Q: What chemical problem does this site on the DUF35 domain-containing protein from Comamonas serinivorans pose?

A: It mixes aromatic and aliphatic side chains with charged ones, across strands and loops. A binder has to cover the greasy patches while leaving nearby polar groups with either water or a partner. Every structure and outcome here is computed, so nothing said about binding comes from measurement.

Q: The target sequence is: MPTSGAAPQAPASPAAPAAVQPLTREQALAPQARGARVRWWGGVDRVEADDAGRDCFTLRWGDTDADGWVQWPRDDRGLHPVVACGPGHYPRQLVQPFTLLHIEGRVVGTATVWGVPAPVLEIEVLERASDCLASETDWVKHPQCRSGRLLPE

The starting design, a helical minibinder of 91 residues, is: MSEEEQREKMNALMQDYFDFLNDAQDIGKKFGLSKEQIEEAYQVARKGDEEDLKKLLSEFKPKSEEELEEIIKAMKRNLAALKEMLKKKAQ

In silico complex, binder last:
Amino acid sequence: MPTSGAAPQAPASPAAPAAVQPLTREQALAPQARGARVRWWGGVDRVEADDAGRDCFTLRWGDTDADGWVQWPRDDRGLHPVVACGPGHYPRQLVQPFTLLHIEGRVVGTATVWGVPAPVLEIEVLERASDCLASETDWVKHPQCRSGRLLPE
Amino acid sequence: MSEEEQREKMNALMQDYFDFLNDAQDIGKKFGLSKEQIEEAYQVARKGDEEDLKKLLSEFKPKSEEELEEIIKAMKRNLAALKEMLKKKAQ
């Protein structure tokens, strides 16, 4: 079976049997994007439990350039919100504002965040990237500064 | 501070952080450093010991001493922006 992706991408999720689609945030707002799987970066703005008691992240979306680097939107015109909800509760010390997340998820709908439309993802794979540069605790080898798979409690 | 003012402050801080990250990656791309190398360099630089930073960057085999100094200068300029953001975030 072919295993090719399109262009070089962020590391594939270990639990991603179906192909990830290279949708932008704006393309994921379309009704035909429902059910599509995406792999995006996001910076955490806040974490809140939904009505079912599962954590949802409000994120600022980050694109990936052709070389695989994350390009965050420049301060130009506005927010680029994404909502991503997991299957349970996550340790709050690991998902604080400014935490960088690499998310593989399925588009399940849309929401409005501060008056801006946002795609809503159901999280399938969540990885925490380093955020030590934004932390008051500045330990180069601190375990929480390292990337890694993040599971709900 | 009002809820709207707190939101606007958070938005500005998050944007400053993302601008810093973008600029740090641009430095890494310009000088051929990996994402891991540039992140490690900034962790060392943030601690303020320029000798440790020079030692680390020398291990990355810059093309010349002039290039090493260029990297240090660029990183310090960008780091000043991060430090200002962190001061505001802590308030």

What happens on changing binder Leu13 to Phe?

A: Leu13, in helix 1, rests against target Phe98. The mutation is expected to reduce affinity and is not kept. The new ring still meets Phe98, but binder Leu86 loses target Ala134, and the contacts of binder Arg46 shift. The extra bulk may disturb how the binder sits.

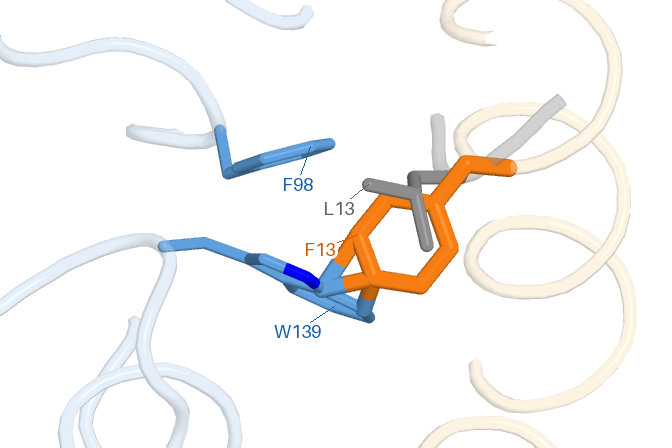
Leu13 to Phe, with the old side chain in gray, the new one in orange, and target Phe98 and Trp139 in blue. In every panel, a dashed line is a polar contact in that particular model; the description keeps to bonds found in a majority of the models.

Q: What about binder Lys29 to Met?

A: This helix 1 lysine forms a salt bridge with target Asp65 and lies against target Trp69. Computed binding holds about level, so Lys stays. Methionine gives up the charge pair but still touches Trp69, which suggests that the salt bridge adds little.

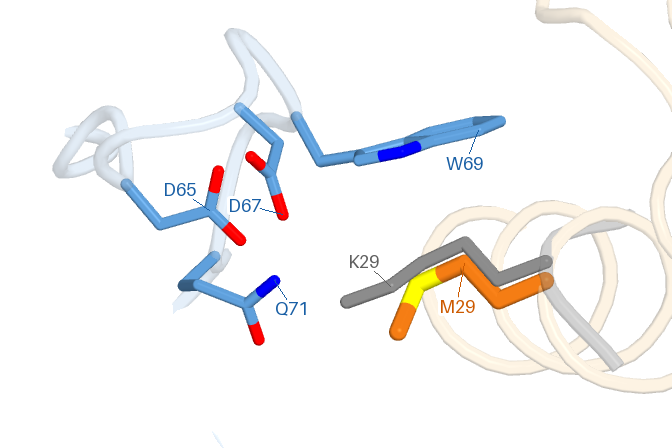
Lys29 to Met, near target Asp65, Asp67, Trp69 and Gln71.

Q: And binder Met14 to Phe?

A: Met14, also in helix 1, touches target Gly43, Arg60 and Phe98. This step brings a predicted gain and becomes the working design. Phenylalanine keeps those partners and adds target Asp45. Glycine has no side chain, so a broad ring probably fills the space over Gly43 more fully than a slender methionine.

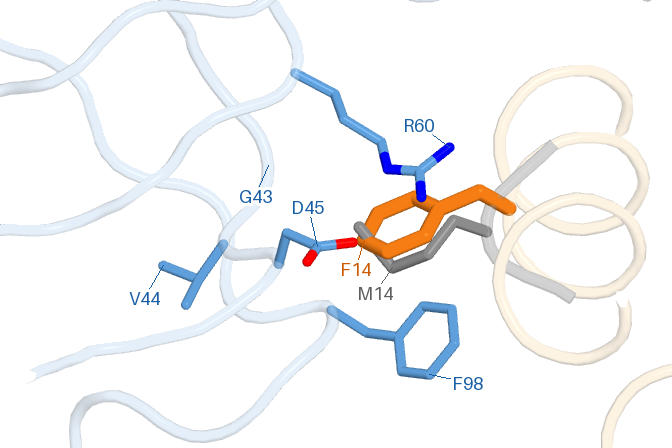
Met14 to Phe, among target Gly43, Val44, Asp45, Arg60 and Phe98.

Q: How does binder Lys29 to Arg compare with that design?

A: The lysine still pairs with target Asp65 and leans on target Trp69. Expected affinity is essentially unchanged, and the mutation is set aside. Arginine, likewise long and positive, reproduces both contacts and apparently offers nothing more.

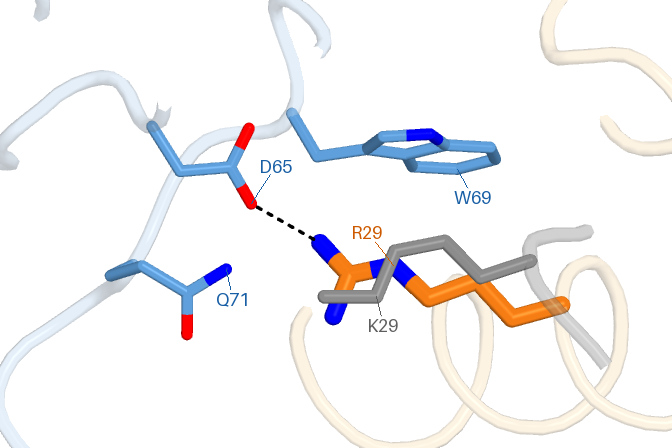
Lys29 to Arg, with target Asp65, Trp69 and Gln71.

Q: What does binder Met85 to Phe do?

A: Met85 reaches target Phe98 from helix 4. The variant scores alongside the working design, so Met remains. The ring touches both Phe98 and target Ala134, and binder Lys89 gains a hydrogen bond to the Ala134 backbone. Losses elsewhere, including binder Ile38 against target Trp69, may offset these additions.

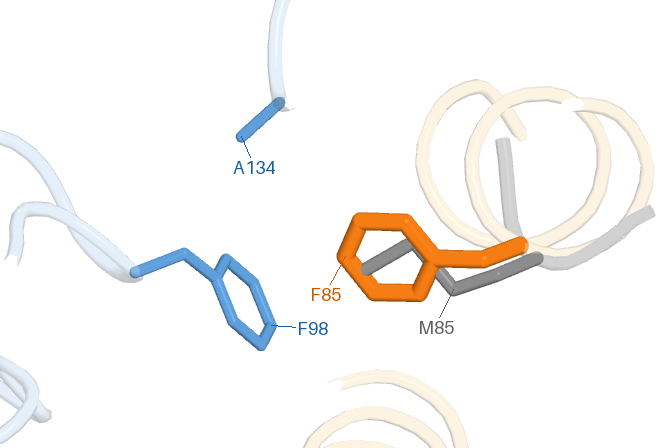
Met85 to Phe, beside target Phe98 and Ala134.

Q: What follows from binder Phe18 to Met?

A: Phe18 sits in helix 1 against target Arg60, Trp72 and Pro73. Computed binding goes down, and Phe is retained. Methionine reaches only Trp72. It is hydrophobic too, but seems to lack the breadth to span the group.

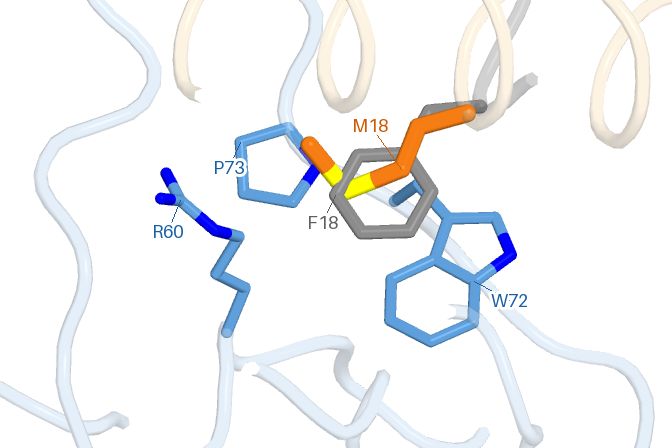
Phe18 to Met, with target Arg60, Trp72 and Pro73.

Q: And binder Met10 to Val?

A: Met10, earlier in helix 1, contacts target Phe98. The prediction hardly moves, and the working design stands. The shorter valine only grazes target Asp45, Arg60 and Phe98, so close packing from this position appears dispensable.

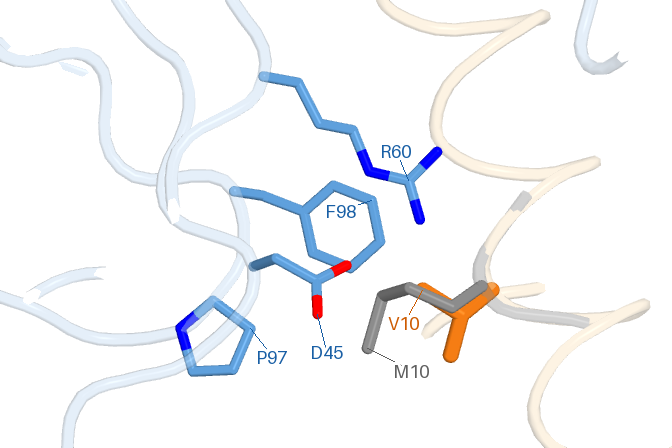
Met10 to Val, near target Asp45, Arg60, Pro97 and Phe98.

Q: How does binder Leu21 to Phe fare?

A: From helix 1, Leu21 touches target Trp72 and Leu100. There is no clear predicted gain or loss, so Leu stays. Phenylalanine keeps Leu100 but loses Trp72, while binder Phe20 picks up target Leu133. The larger side chain seems to redistribute the packing without improving it.

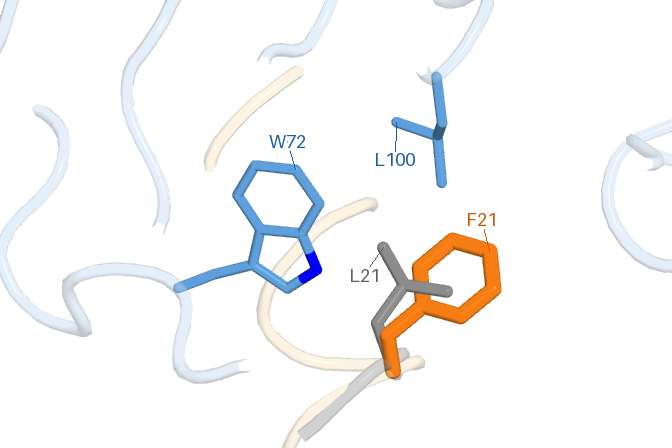
Leu21 to Phe, beside target Trp72 and Leu100.

Q: What about binder Leu13 to Val?

A: The leucine's partner is again target Phe98. This step leaves computed binding about where it was and is not carried forward. Valine still reaches Phe98. Taken with the earlier phenylalanine result, this suggests that the position accepts a smaller aliphatic group more readily than a bulky ring.

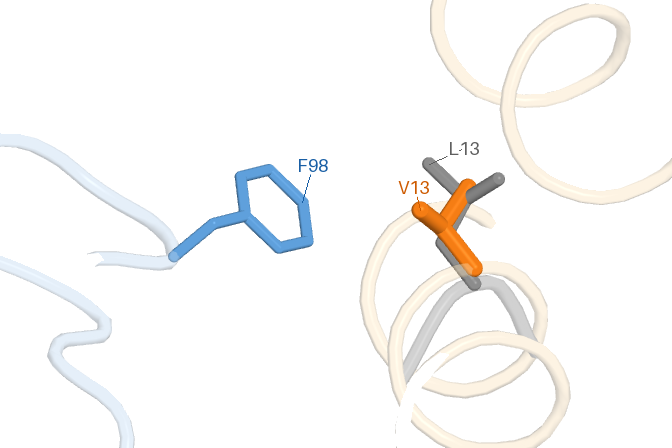
Leu13 to Val, next to target Phe98.

Q: What happens with binder Phe18 to Gln?

A: The ring being replaced spans target Arg60, Trp72 and Pro73. The variant scores below the working design and is dropped. Like methionine, glutamine holds on to Trp72 alone. Since a polar and a nonpolar chain both fall short, the missing ring is a likelier cause than polarity by itself.

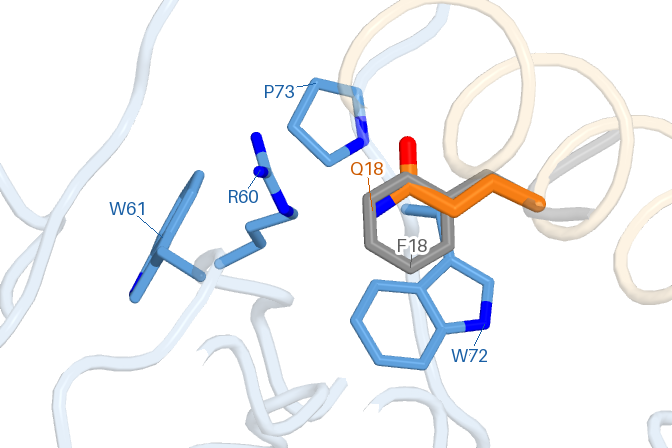
Phe18 to Gln, with target Arg60, Trp61, Trp72 and Pro73.

Q: And binder Phe18 to Pro?

A: The starting contacts are the same, with target Arg60, Trp72 and Pro73. The predicted loss is large, and Phe18 stays. The binder cannot be placed reliably on the target, so no new contacts can be described. Proline removes the aromatic ring and lacks the backbone amide hydrogen needed in mid-helix, so it may also distort helix 1.

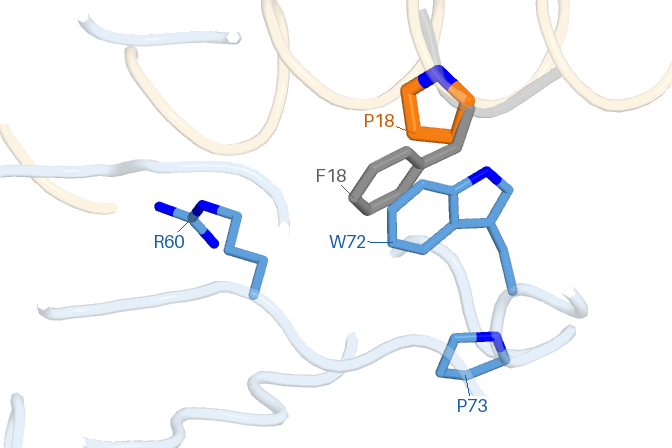
Phe18 to Pro, shown with target Arg60, Trp72 and Pro73.

Q: What does binder Lys35 to Arg do?

A: Lys35, at the start of helix 2, hydrogen bonds to the backbone of target Gly68 and lies against target Trp69. Expected affinity is much the same, so arginine is not adopted. It preserves both interactions, as might be expected of so similar a side chain.

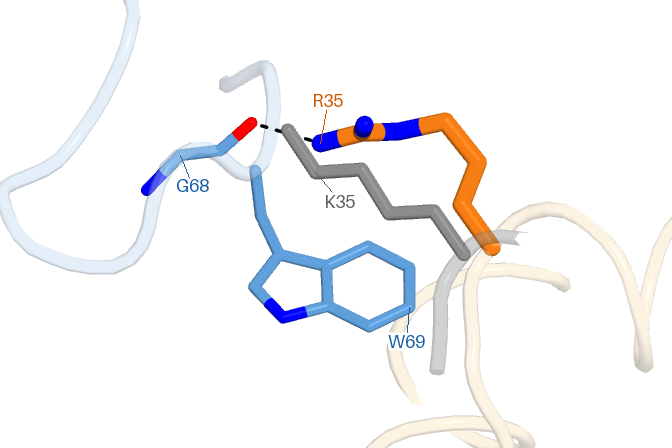
Lys35 to Arg, beside target Gly68 and Trp69.

Q: How about binder Phe14 to Val?

A: Phe14 covers target Gly43, Asp45, Arg60 and Phe98. Computed binding goes down sharply, and the working design keeps its ring. Valine retains Arg60 and Phe98 but misses Gly43 and Asp45. It is probably too short to reach over Gly43 as methionine and phenylalanine do, and its branching near the backbone suits a helix less well.

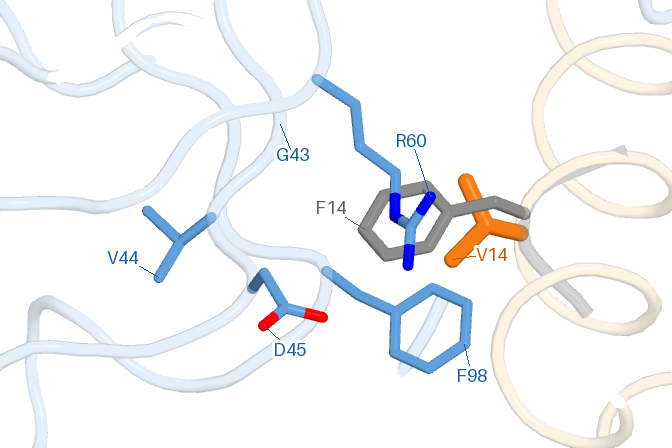
Phe14 to Val, among target Gly43, Val44, Asp45, Arg60 and Phe98.

Q: What comes of binder Lys35 to Pro?

A: The lysine has its hydrogen bond to target Gly68 and its contact with target Trp69. This mutation is expected to enhance affinity, and it joins Phe14 in the working design. The hydrogen bond disappears, and proline nestles against both residues. A helix's first turn accommodates proline well, so its rigid ring may steady helix 2 while offering a compact nonpolar surface that lysine and arginine lack.

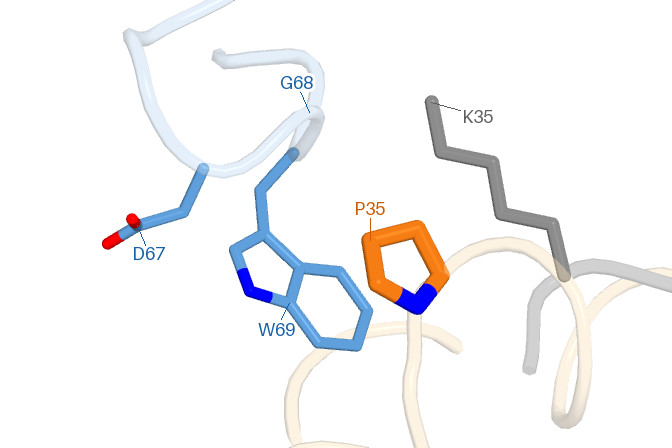
Lys35 to Pro, near target Asp67, Gly68 and Trp69.

Q: What does binder Met85 to Phe do in this background?

A: Met85 still lies against target Phe98. Once again the predictions are about even, and Met is kept. This time the ring touches only Phe98, and binder Arg46 loses its packing against target Cys132. An aromatic group here shows no clear advantage in either background.

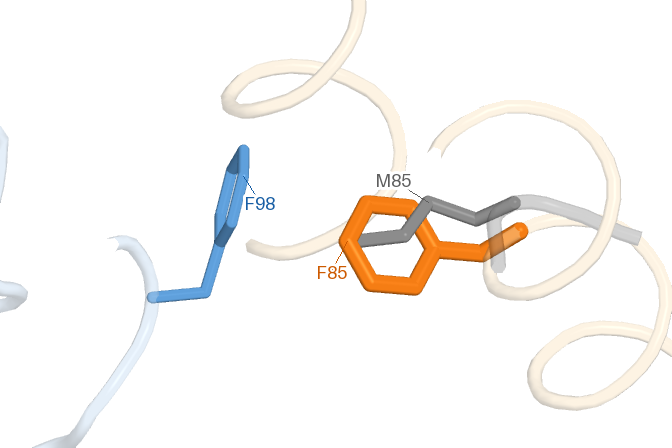
Met85 to Phe, next to target Phe98.

Q: And binder Asn11 to Asp?

A: Asn11, in helix 1, hydrogen bonds to target Arg60 and touches target Arg77. Computed binding is effectively unchanged, so Asn remains. Aspartate forms a salt bridge with Arg60 but loses Arg77. The cost of partly stripping water from a charge may cancel the added attraction.

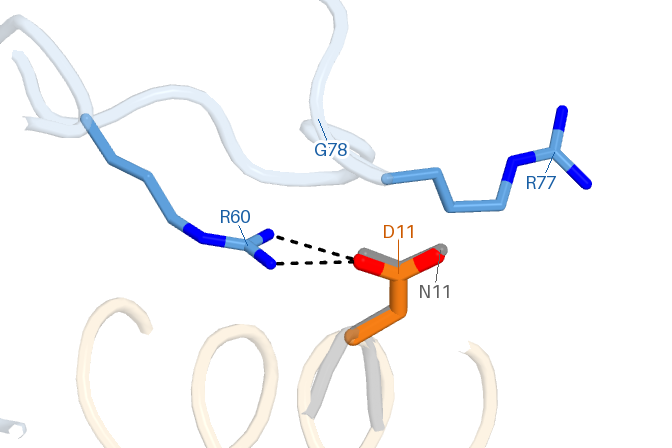
Asn11 to Asp, with target Arg60, Arg77 and Gly78.

Q: Which design comes out best overall?

A: The one carrying Met14 to Phe and Lys35 to Pro. It scores far above the start, and its interface is predicted with confidence. Its sequence is: MSEEEQREKMNALFQDYFDFLNDAQDIGKKFGLSPEQIEEAYQVARKGDEEDLKKLLSEFKPKSEEELEEIIKAMKRNLAALKEMLKKKAQ

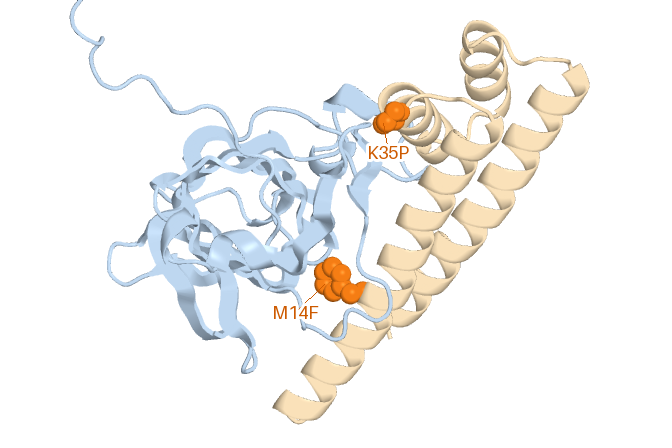
The whole final complex, with the target in pale blue, the binder in pale orange, and the changed side chains, Phe14 and Pro35, as orange spheres.

Q: What does this target want from a binder, then?

A: The predictions favor aromatic rings at binder positions 14 and 18, a turn apart on helix 1. Phe14 covers the target strand from Gly43 to Asp45, along with Arg60 and Phe98, while Phe18 spans target Arg60, Trp72 and Pro73. They also favor proline at binder position 35, against target Gly68 and Trp69. In the final model, binder Asn22 and Gln25 hydrogen bond to the target backbone, though no step tests their importance.

Other binder positions look more tolerant. Valine at 10 or 13, phenylalanine at 21 or 85, aspartate at 11, and methionine or arginine at 29 each leave computed binding about level, so an extra ring or salt bridge is no automatic benefit. The changes to avoid, by these predictions, are shrinking position 14 to valine, putting a bulky ring at 13, and trading the ring at 18 for a flexible chain or, above all, a mid-helix proline.